Q: How does a binder grip a site where greasy aromatic and leucine side chains lie among acidic groups and exposed backbone? That is the problem posed by this target, a predicted pPIWI-associating nuclease group 2 domain-containing protein from the Rhizobium/Agrobacterium group.

Target sequence: MNSSANRVTPDIFELNKFENPERKAEVIKAVGQYDFASDPNWSELDGLSERTEFDGLEAVPEGTFESGDGKFQVVATVYVKLNYGDGADSLSSSESFPAYVNGHFDQETVKIDSVDVDTSSFFE

Starting 92-residue minibinder: NREALFRVIRIVLRLLARIKKEGATEEEFERRYEEILEQVEEFLENVERQDDSDETASQMIKIVVNILDRFKRKNRIRFDFHRFRRRRRRSQ

Predicted starting complex, target first:
């Protein structure tokens, strides 16, 4: 996604809503099952605390798009728990950030190719 | 209070993110370290007027030290902040 929040139009690439509800549901499910804690970009979240816990990745249903060549893009939210300190002095915060999932269908199998996270709100 | 603790943590992490963007060198870390100390010192001064000031101050120092230690290890920085200059007198 290269646009601002008001630019969800396909002027950068051709985006279409999913026409097949089963394929859309499969993509949403695959996003929800993705182990982002193992993703190379996990380091962006892991760097926000002494111990960052992955709490989930969830597709935004209205932010799910496909191209005509079997590729898809999904706007998602990543949920984490940020932990600082130990024991009685510990401090924790539940946070969420926008994430952007790119993938494709390999025949009928959903493949996730990349997940990018936007942590800019943490520093505001 | 928790909001003040989180505010300082975010500032420290922002300064460290800037160091990382600039190459995570020893010189850049040393330059920015004084800014980090200033933020922690301001927090400690504000906390002195609250209940549990010693406990809150200890919590902040421990968290900041842990964050800095982790950053140094990840970026192979050898700067020994145990040798950092003592804080200026309380009249600042």
């Amino acid at each position: 996604m290269n646009s601002s929040a008001n630019r969800v139009t396909p002027d950068i690439f051709e985006l279409n809503k999913f026409e097949n509800p089963e394929r859309k549901a499969e993509v949403i499910k695959a996003v929800g099952q993705y182990d982002f804690a193992s993703d190379p970009n996990w380091s962006e979240l892991d760097g926000l605390s002494e111990r960052t816990e992955f709490d989930g990745l969830e597709a935004v249903p209205e932010g799910t798009f496909e191209s005509g060549d079997g590729k898809f893009q999904v706007v998602a939210t990543v949920y984490v728990k940020l932990n600082y300190g130990d024991g009685a002095d510990s401090l924790s915060s539940s946070e969420s950030f926008p994430a952007y999932v790119n993938g494709h269908f390999d025949q009928e199998t959903v493949k996730i190719d990349s997940v990018d996270v936007d942590t800019s709100s943490f520093f505001e | 209070n928790r909001e003040a603790l989180f505010r300082v943590i975010r500032i420290v992490l922002r300064l460290l993110a800037r160091i990382k963007k600039e190459g995570a060198t020893e010189e850049e870390f040393e330059r920015r370290y004084e800014e980090i100390l200033e933020q922690v010192e301001e927090f400690l001064e504000n906390v002195e007027r609250q209940d549990d000031s010693d406990e809150t101050a200890s919590q902040m120092i421990k968290i900041v030290v842990n964050i800095l230690d982790r950053f140094k290890r990840k970026n192979r920085i050898r700067f020994d902040f145990h040798r950092f200059r003592r804080r200026r007198r309380r009249s600042q």

A: The binder has to cover the oily patches while leaving polar groups with partners. Its first and third helices face the site. All structures and outcomes here are computed, not measured. Replaced residues are always the binder's, and the residues they touch are the target's. Each trial is compared with the template, the best design so far.

Q: The first trial changes Arg10 to Tyr, Arg14 to Leu, Glu55 to Asp and Arg70 to Asn. Arg10 rests on Phe122, Arg14 holds Phe123, Glu55 has no steady partner, and Arg70 forms a salt bridge with Asp46. Would this disrupt predicted binding?

A: Yes, severely, and no reliable bound structure emerges. Removing so much positive charge opposite an acidic surface is a plausible cause.

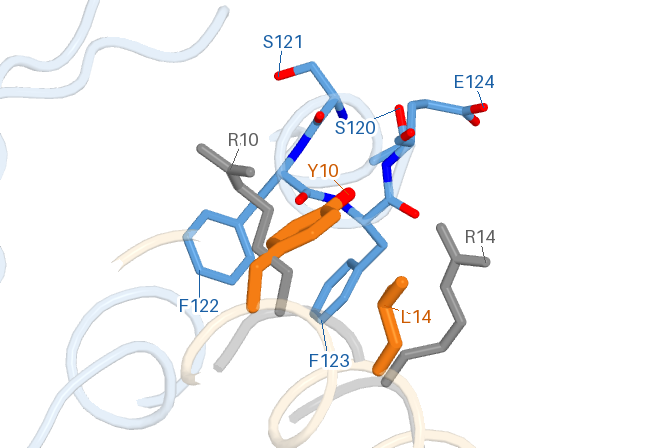
Arg10 to Tyr and Arg14 to Leu, overlaid on the template's pose near Phe122 and Phe123, with old side chains gray, new ones orange and target residues blue. Here and below, any dashes link polar atoms that lie close in one sampled model; a bond that most other predictions lack is treated as absent in the text.

Q: Next come Ile9 to Val, Leu13 to Phe, Arg14 to Met and Ile63 to Pro. Both isoleucines touch Tyr84, Leu13 meets Leu48 and Phe122, and Arg14 hydrogen-bonds to the Phe123 backbone. Does modelled binding improve?

A: No, it is far worse, with no trustworthy placement. Proline may distort the third helix, and methionine cannot supply arginine's hydrogen bond.

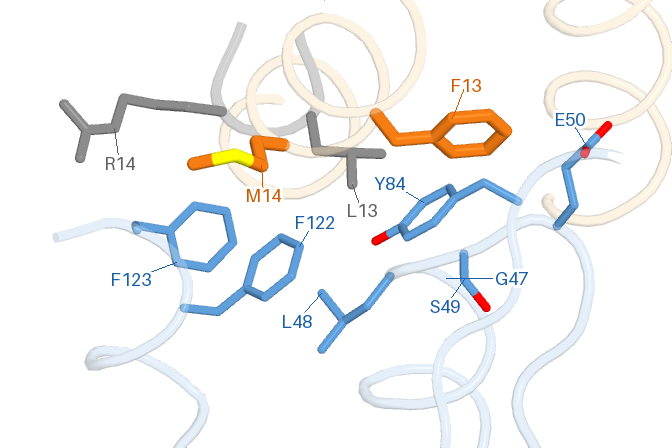
Leu13 to Phe and Arg14 to Met near Leu48, Phe122 and Phe123.

Q: Weaker or stronger in prediction: Phe6 to Tyr, Leu13 to Trp and Arg14 to Ser? Phe6 lies against Tyr84, Leu91 and Ser93, while the other two cover Leu48, Phe122 and Phe123.

A: Weaker. Tyr6 hydrogen-bonds to Ser93 but leaves Leu91, Trp13 bonds to the Gly47 backbone and reaches Tyr84, and Ser14 touches both phenylalanines. The binder shifts, pulling its Ile63 off Tyr84. Tryptophan's bulk may force that move.

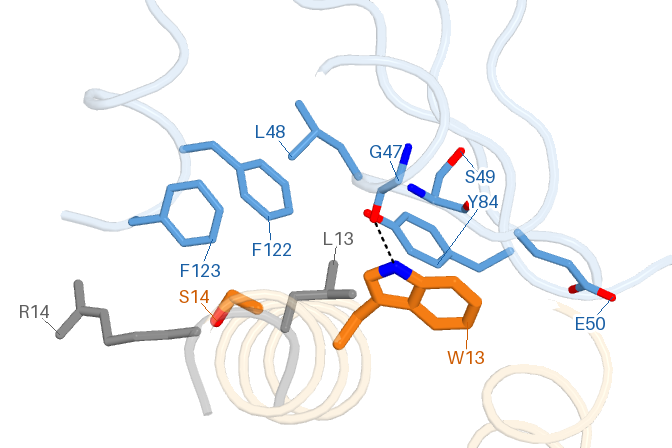
Leu13 to Trp and Arg14 to Ser near Gly47, Leu48, Tyr84 and Phe123.

Q: Suppose we swap Phe6 to His, Gln59 to Lys, Lys62 to Glu and Lys74 to Leu. Phe6 covers Tyr84 and Leu91, Gln59 bonds to the Asp89 backbone, Lys62 grazes Asp86 and Asp89, and Lys74 pairs with Asp46. A predicted upgrade?

A: No, a steep downgrade, leaving the docking uncertain. Histidine is more polar than phenylalanine, and Glu62 may repel the nearby aspartates.

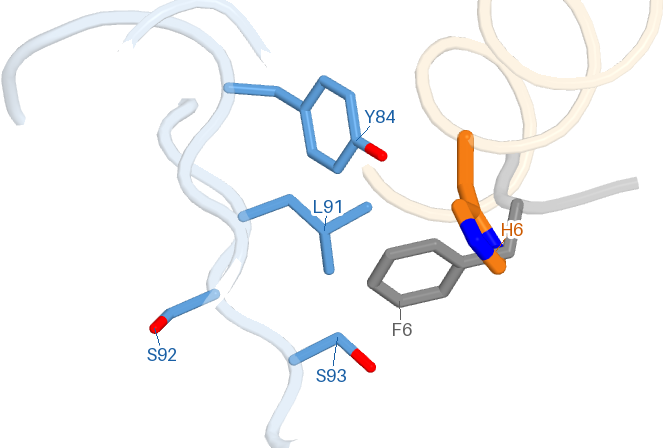
Phe6 to His beside Tyr84, Leu91 and Ser93.

Q: Would Ile9 to Arg, Arg14 to Glu and Ile63 to Val disrupt modelled binding? The isoleucines contact Tyr84, and Arg14 holds Phe123.

A: Yes, badly, and no dependable complex forms. Arg9 probably puts charge where a hydrophobic group fits, while Glu14 cannot donate a hydrogen bond to the backbone.

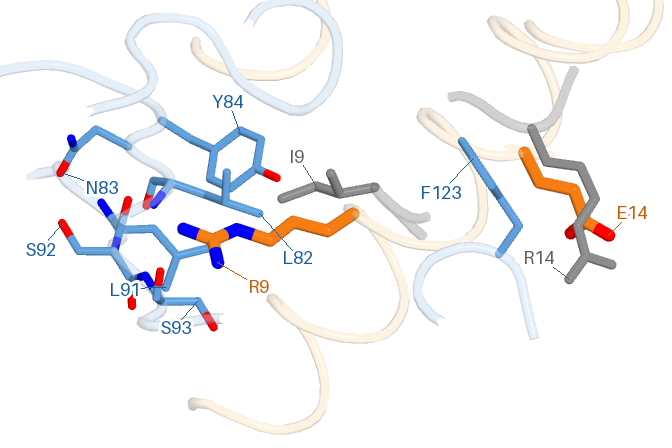
Ile9 to Arg and Arg14 to Glu, overlaid on the template's pose near Tyr84 and Phe123.

Q: Take Phe6 to Met, Leu13 to Phe, Arg14 to Lys and Lys74 to Leu. The originals meet Tyr84, Leu48, Phe123 and Asp46, respectively. Does predicted binding improve?

A: No, it falls sharply, without a credible pose. Keeping the charge at position 14 is not enough here. Crowding by Phe13 and removal of the Lys74 charge are both possible causes.

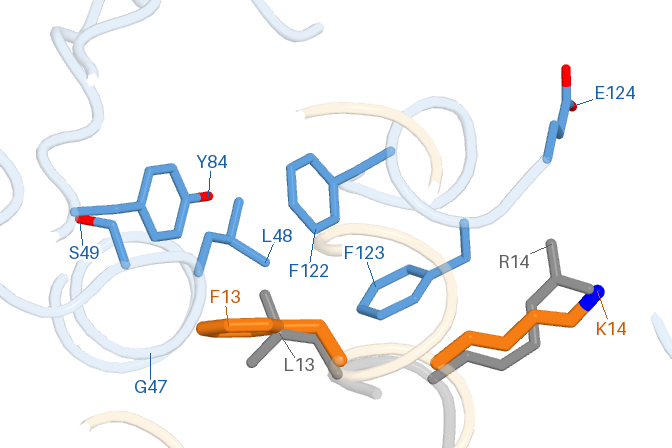
Leu13 to Phe and Arg14 to Lys near Leu48, Phe122 and Phe123.

Q: Weaker or stronger: Leu5 to Ile, Ile9 to Ala, Leu13 to Phe and Ile67 to Thr? Leu5 brushes Leu91, Leu13 meets Leu48 and Phe122, and the isoleucines touch Tyr84.

A: Much weaker in prediction, with the binder's position unresolved. Alanine and threonine offer Tyr84 less hydrophobic cover, and Phe13 is again a suspect.

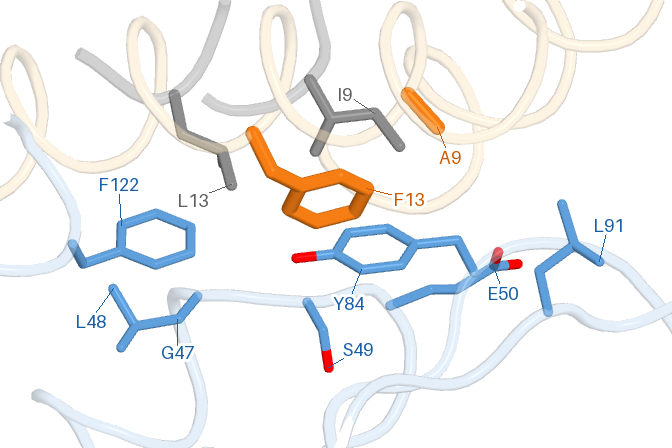
Leu13 to Phe and Ile9 to Ala near Leu48, Tyr84 and Phe122.

Q: Suppose we change Arg2 to Met, Phe6 to Leu and Gln59 to Ser. Arg2 and Gln59 bond to the backbones of Ser92 and Asp89, and Phe6 covers Tyr84 and Leu91. An upgrade?

A: No, a large predicted downgrade, with no convincing arrangement. Methionine lacks arginine's donors and the other replacements are smaller, which may loosen this end of the interface.

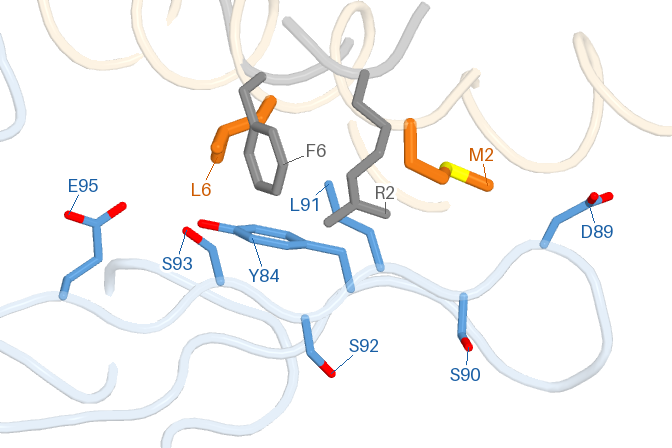
Phe6 to Leu and Arg2 to Met near Tyr84, Leu91 and Ser92.

Q: Leu5 only skims Leu91, and Glu55 has no lasting contact. Would Leu5 to Asn and Glu55 to Arg disrupt binding?

A: Yes, predicted binding drops steeply and the placement is unreliable. Such marginal contacts do not explain it, though asparagine might destabilize the first helix.

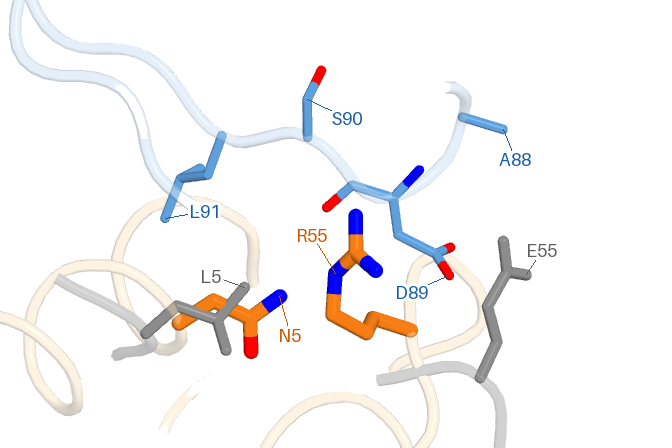
Glu55 to Arg and Leu5 to Asn, overlaid on the template's pose near Asp89 and Leu91.

Q: Leu13 sits against Leu48 and Phe122, and Asn66 hydrogen-bonds to Glu50. Do Leu13 to Gln and Asn66 to Tyr improve modelled binding?

A: No, it is far worse, and no clear bound form appears. Glutamine brings a polar group to an oily patch, and tyrosine may be too large beside Glu50.

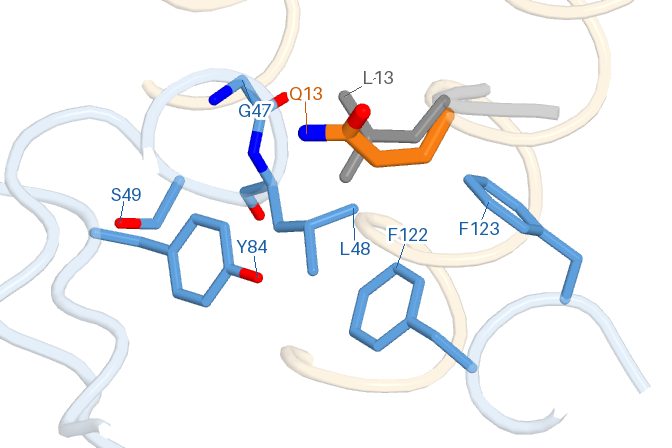
Leu13 to Gln, overlaid on the template's pose near Leu48 and Phe122.

Q: Weaker or stronger: Leu13 to Tyr with Arg70 to Lys? Leu13 touches Leu48 and Phe122, while Arg70 pairs with Asp46 and bonds to the backbones of Asp46 and Ser49.

A: Much weaker by prediction, with no settled pose. Lysine preserves the charge, so the ring at position 13 seems the likelier problem.

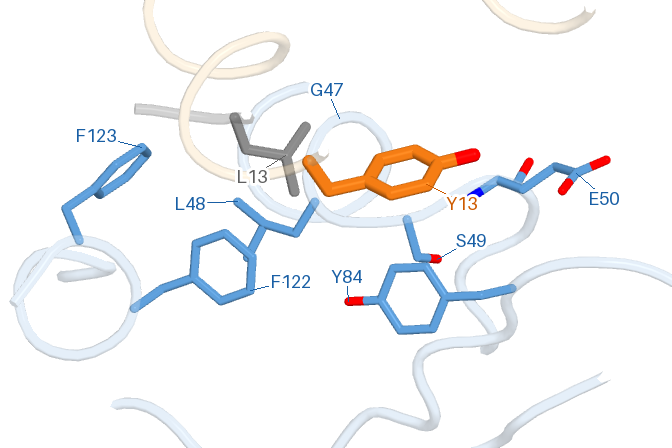
Leu13 to Tyr among Leu48, Tyr84 and Phe122.

Q: Suppose Leu13 to Tyr comes with Gln59 to Arg and Arg70 to Gln, at the contacts with Leu48, Asp89 and Asp46, respectively. Is that an upgrade?

A: No, a heavy predicted downgrade, again without a reliable complex. The ring may crowd its neighbors, and Gln70 cannot form a salt bridge.

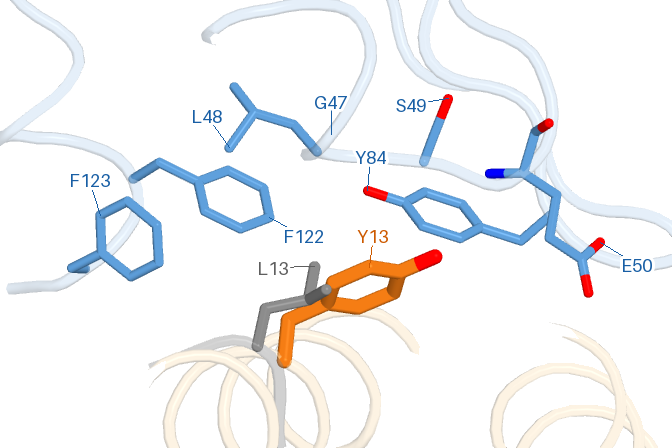
Leu13 to Tyr near Gly47, Leu48 and Phe122.

Q: Would Phe6 to Met, Leu13 to Val, Asn66 to Gly and Asn75 to His disrupt binding? Phe6 covers Tyr84, Leu91 and Ser93, Leu13 meets Leu48 and Phe122, Asn66 bonds to Glu50, and Asn75 has no steady partner.

A: No, predicted binding looks about the same, and the template stays. Met6 keeps Tyr84 and Leu91, Val13 adds Phe123, Gly66 hardly reaches Glu50, and His75 stays free. The binder's Arg10 and Arg70 gain backbone hydrogen bonds, while its Lys74 loses Asp46. Gains and losses may cancel.

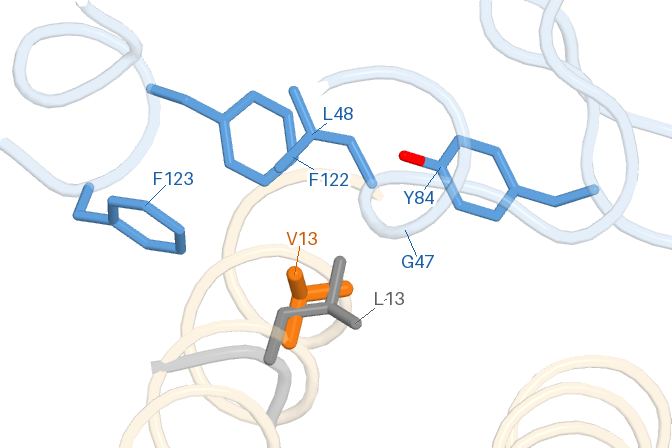
Leu13 to Val near Leu48, Phe122 and Phe123.

Q: Lys62 lightly touches Asp86 and Asp89, and Ile67 rests on Tyr84. Do Lys62 to Asn and Ile67 to Leu improve binding?

A: Yes, predicted binding improves, and this becomes the template. Asn62 has no steady contact, while Leu67 lies against Ser49 and Glu50. The binder's Arg10 and Leu13 now also reach Phe123. Leucine's different branching may seat the helices better, though neither replacement is tested alone.

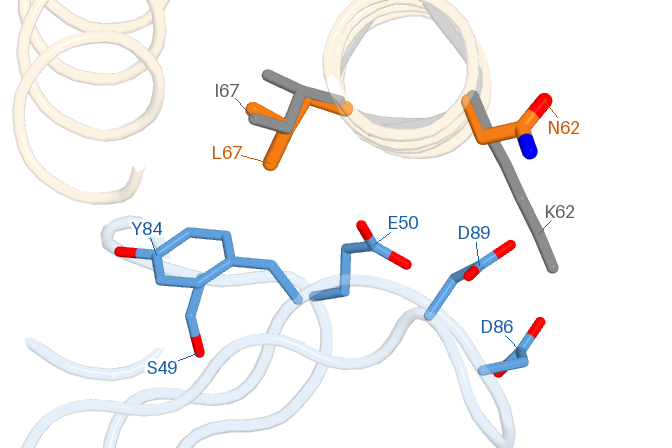
Ile67 to Leu and Lys62 to Asn near Ser49, Glu50, Tyr84 and Asp86.

Q: Weaker or stronger: Gln59 to Leu, Asn66 to Gly and Arg70 to Lys? Gln59 bonds to the Asp89 backbone, Asn66 to Glu50, and Arg70 to Asp46 and Ser49.

A: Stronger in prediction, so all three enter the template. Leu59 leans on Asp89 and Ser90, and Gly66 barely meets Glu50. Lys70 keeps arginine's bonds and adds one to the Glu50 backbone. The binder's Asn62 now bonds to Asp86, and its Leu67 reaches Tyr84. Removing the side chain at position 66 may let the helix settle closer. Lys70 is evidently tolerated here, which adds to the earlier suspicion of Tyr13.

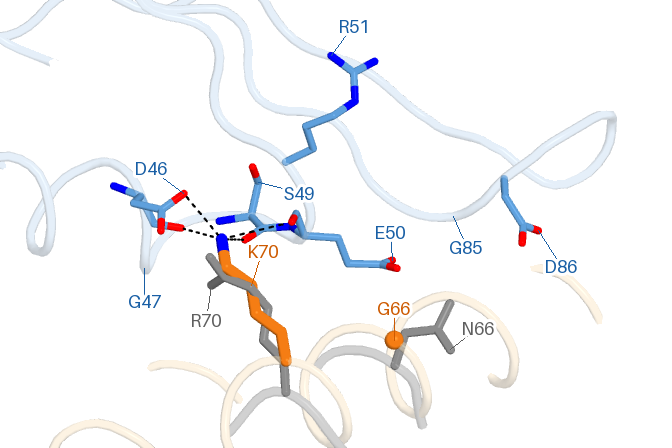
Arg70 to Lys and Asn66 to Gly near Asp46, Ser49 and Glu50.

Q: Suppose we swap Phe6 to Met, Ile63 to Leu, Leu67 to Met and Lys70 to Glu. The first three all touch Tyr84, and Lys70 pairs with Asp46. An upgrade?

A: No, a major predicted downgrade, with no dependable docking. Met6 has been tolerated once, so the stronger suspect is Glu70, which would face Asp46 and Glu50 with like charge.

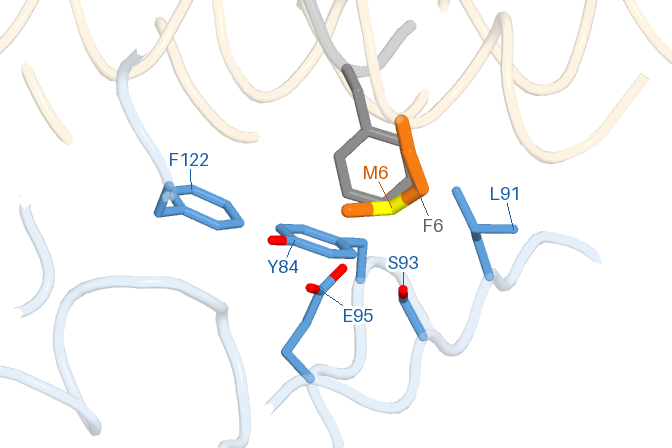
Phe6 to Met near Tyr84, Leu91 and Phe122.

Q: Ile63 contacts Tyr84 and Leu91, and Gly66 scarcely touches Glu50. Would Ile63 to His and Gly66 to Leu disrupt modelled binding?

A: Yes, greatly. His63 bonds to Glu50 and keeps Tyr84 but loses Leu91, while Leu66 presses on Glu50. The binder's Asn62 lets go of Asp86, its Leu67 of Tyr84, and its Arg10 of Phe123. The added bulk may prop the binder away.

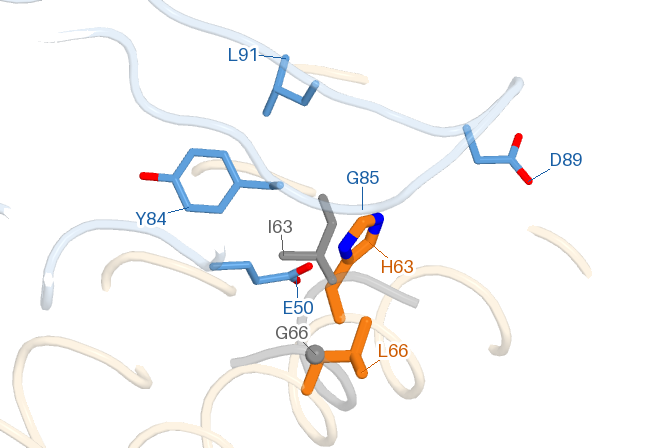
Ile63 to His and Gly66 to Leu near Glu50, Tyr84 and Leu91.

Q: Do Leu13 to Val, Ala17 to Arg, Gln39 to Glu and Asp80 to Glu improve binding? Leu13 touches Leu48, Phe122 and Phe123. Ala17 on the first helix, Gln39 on the second and Asp80 in a loop have no steady partners.

A: Yes, predicted binding improves, and all four are kept. Val13 retains leucine's contacts. Arg17 forms a salt bridge with Glu44, bonds to that residue's backbone and to Thr119, and lies against Phe123. Both new glutamates stay free, and the binder's Phe6 loses a contact with Phe122. Arg17's reach is the likeliest benefit, though it is not isolated.

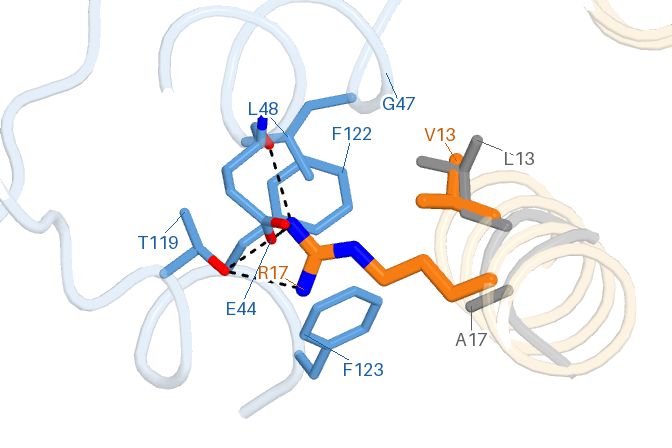
Leu13 to Val and Ala17 to Arg near Glu44, Leu48, Thr119 and Phe123.

Q: Which design is best overall?

A: That last one, which is predicted to bind far better than the start and has a confidently modelled interface. It carries Val13, Arg17, Glu39, Leu59, Asn62, Gly66, Leu67, Lys70 and Glu80.

Final sequence: NREALFRVIRIVVRLLRRIKKEGATEEEFERRYEEILEEVEEFLENVERQDDSDETASLMINIVVGLLDKFKRKNRIRFEFHRFRRRRRRSQ

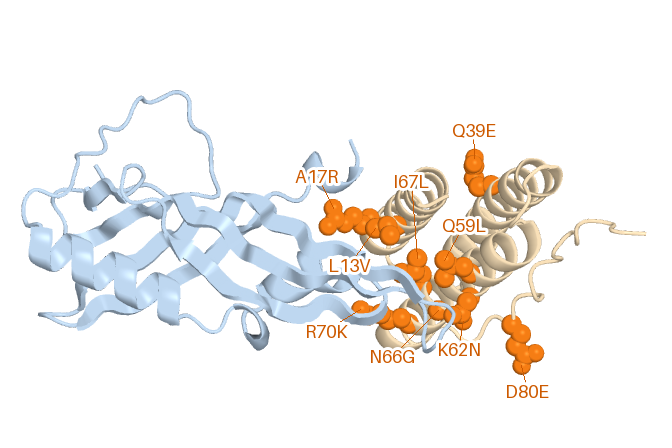
The final complex, with the target pale blue, the binder pale orange and side chains that differ from the start as orange spheres.

Q: What does this target want from a binder?

A: The predictions favor a hydrophobic center, with the binder's Phe6, Ile9, Ile63 and Leu67 around the target's Tyr84, and valine or leucine at position 13 against Leu48, Phe122 and Phe123. Around it they favor long, positive hydrogen-bond donors: Arg2 for the Ser92 backbone, Arg10 and Arg14 for the phenylalanines and their backbone, Arg17 for Glu44, and Lys70 and Lys74 for Asp46. Leu59 and Asn62 suit the target's loop around Asp86 and Asp89, and position 66 does best small.

They disfavor aromatic or polar residues at binder position 13, bulk at 66, replacing Ile63 or Arg14, and losing the positive charge at 70. Because replacements always come in groups, each of these preferences is an inference.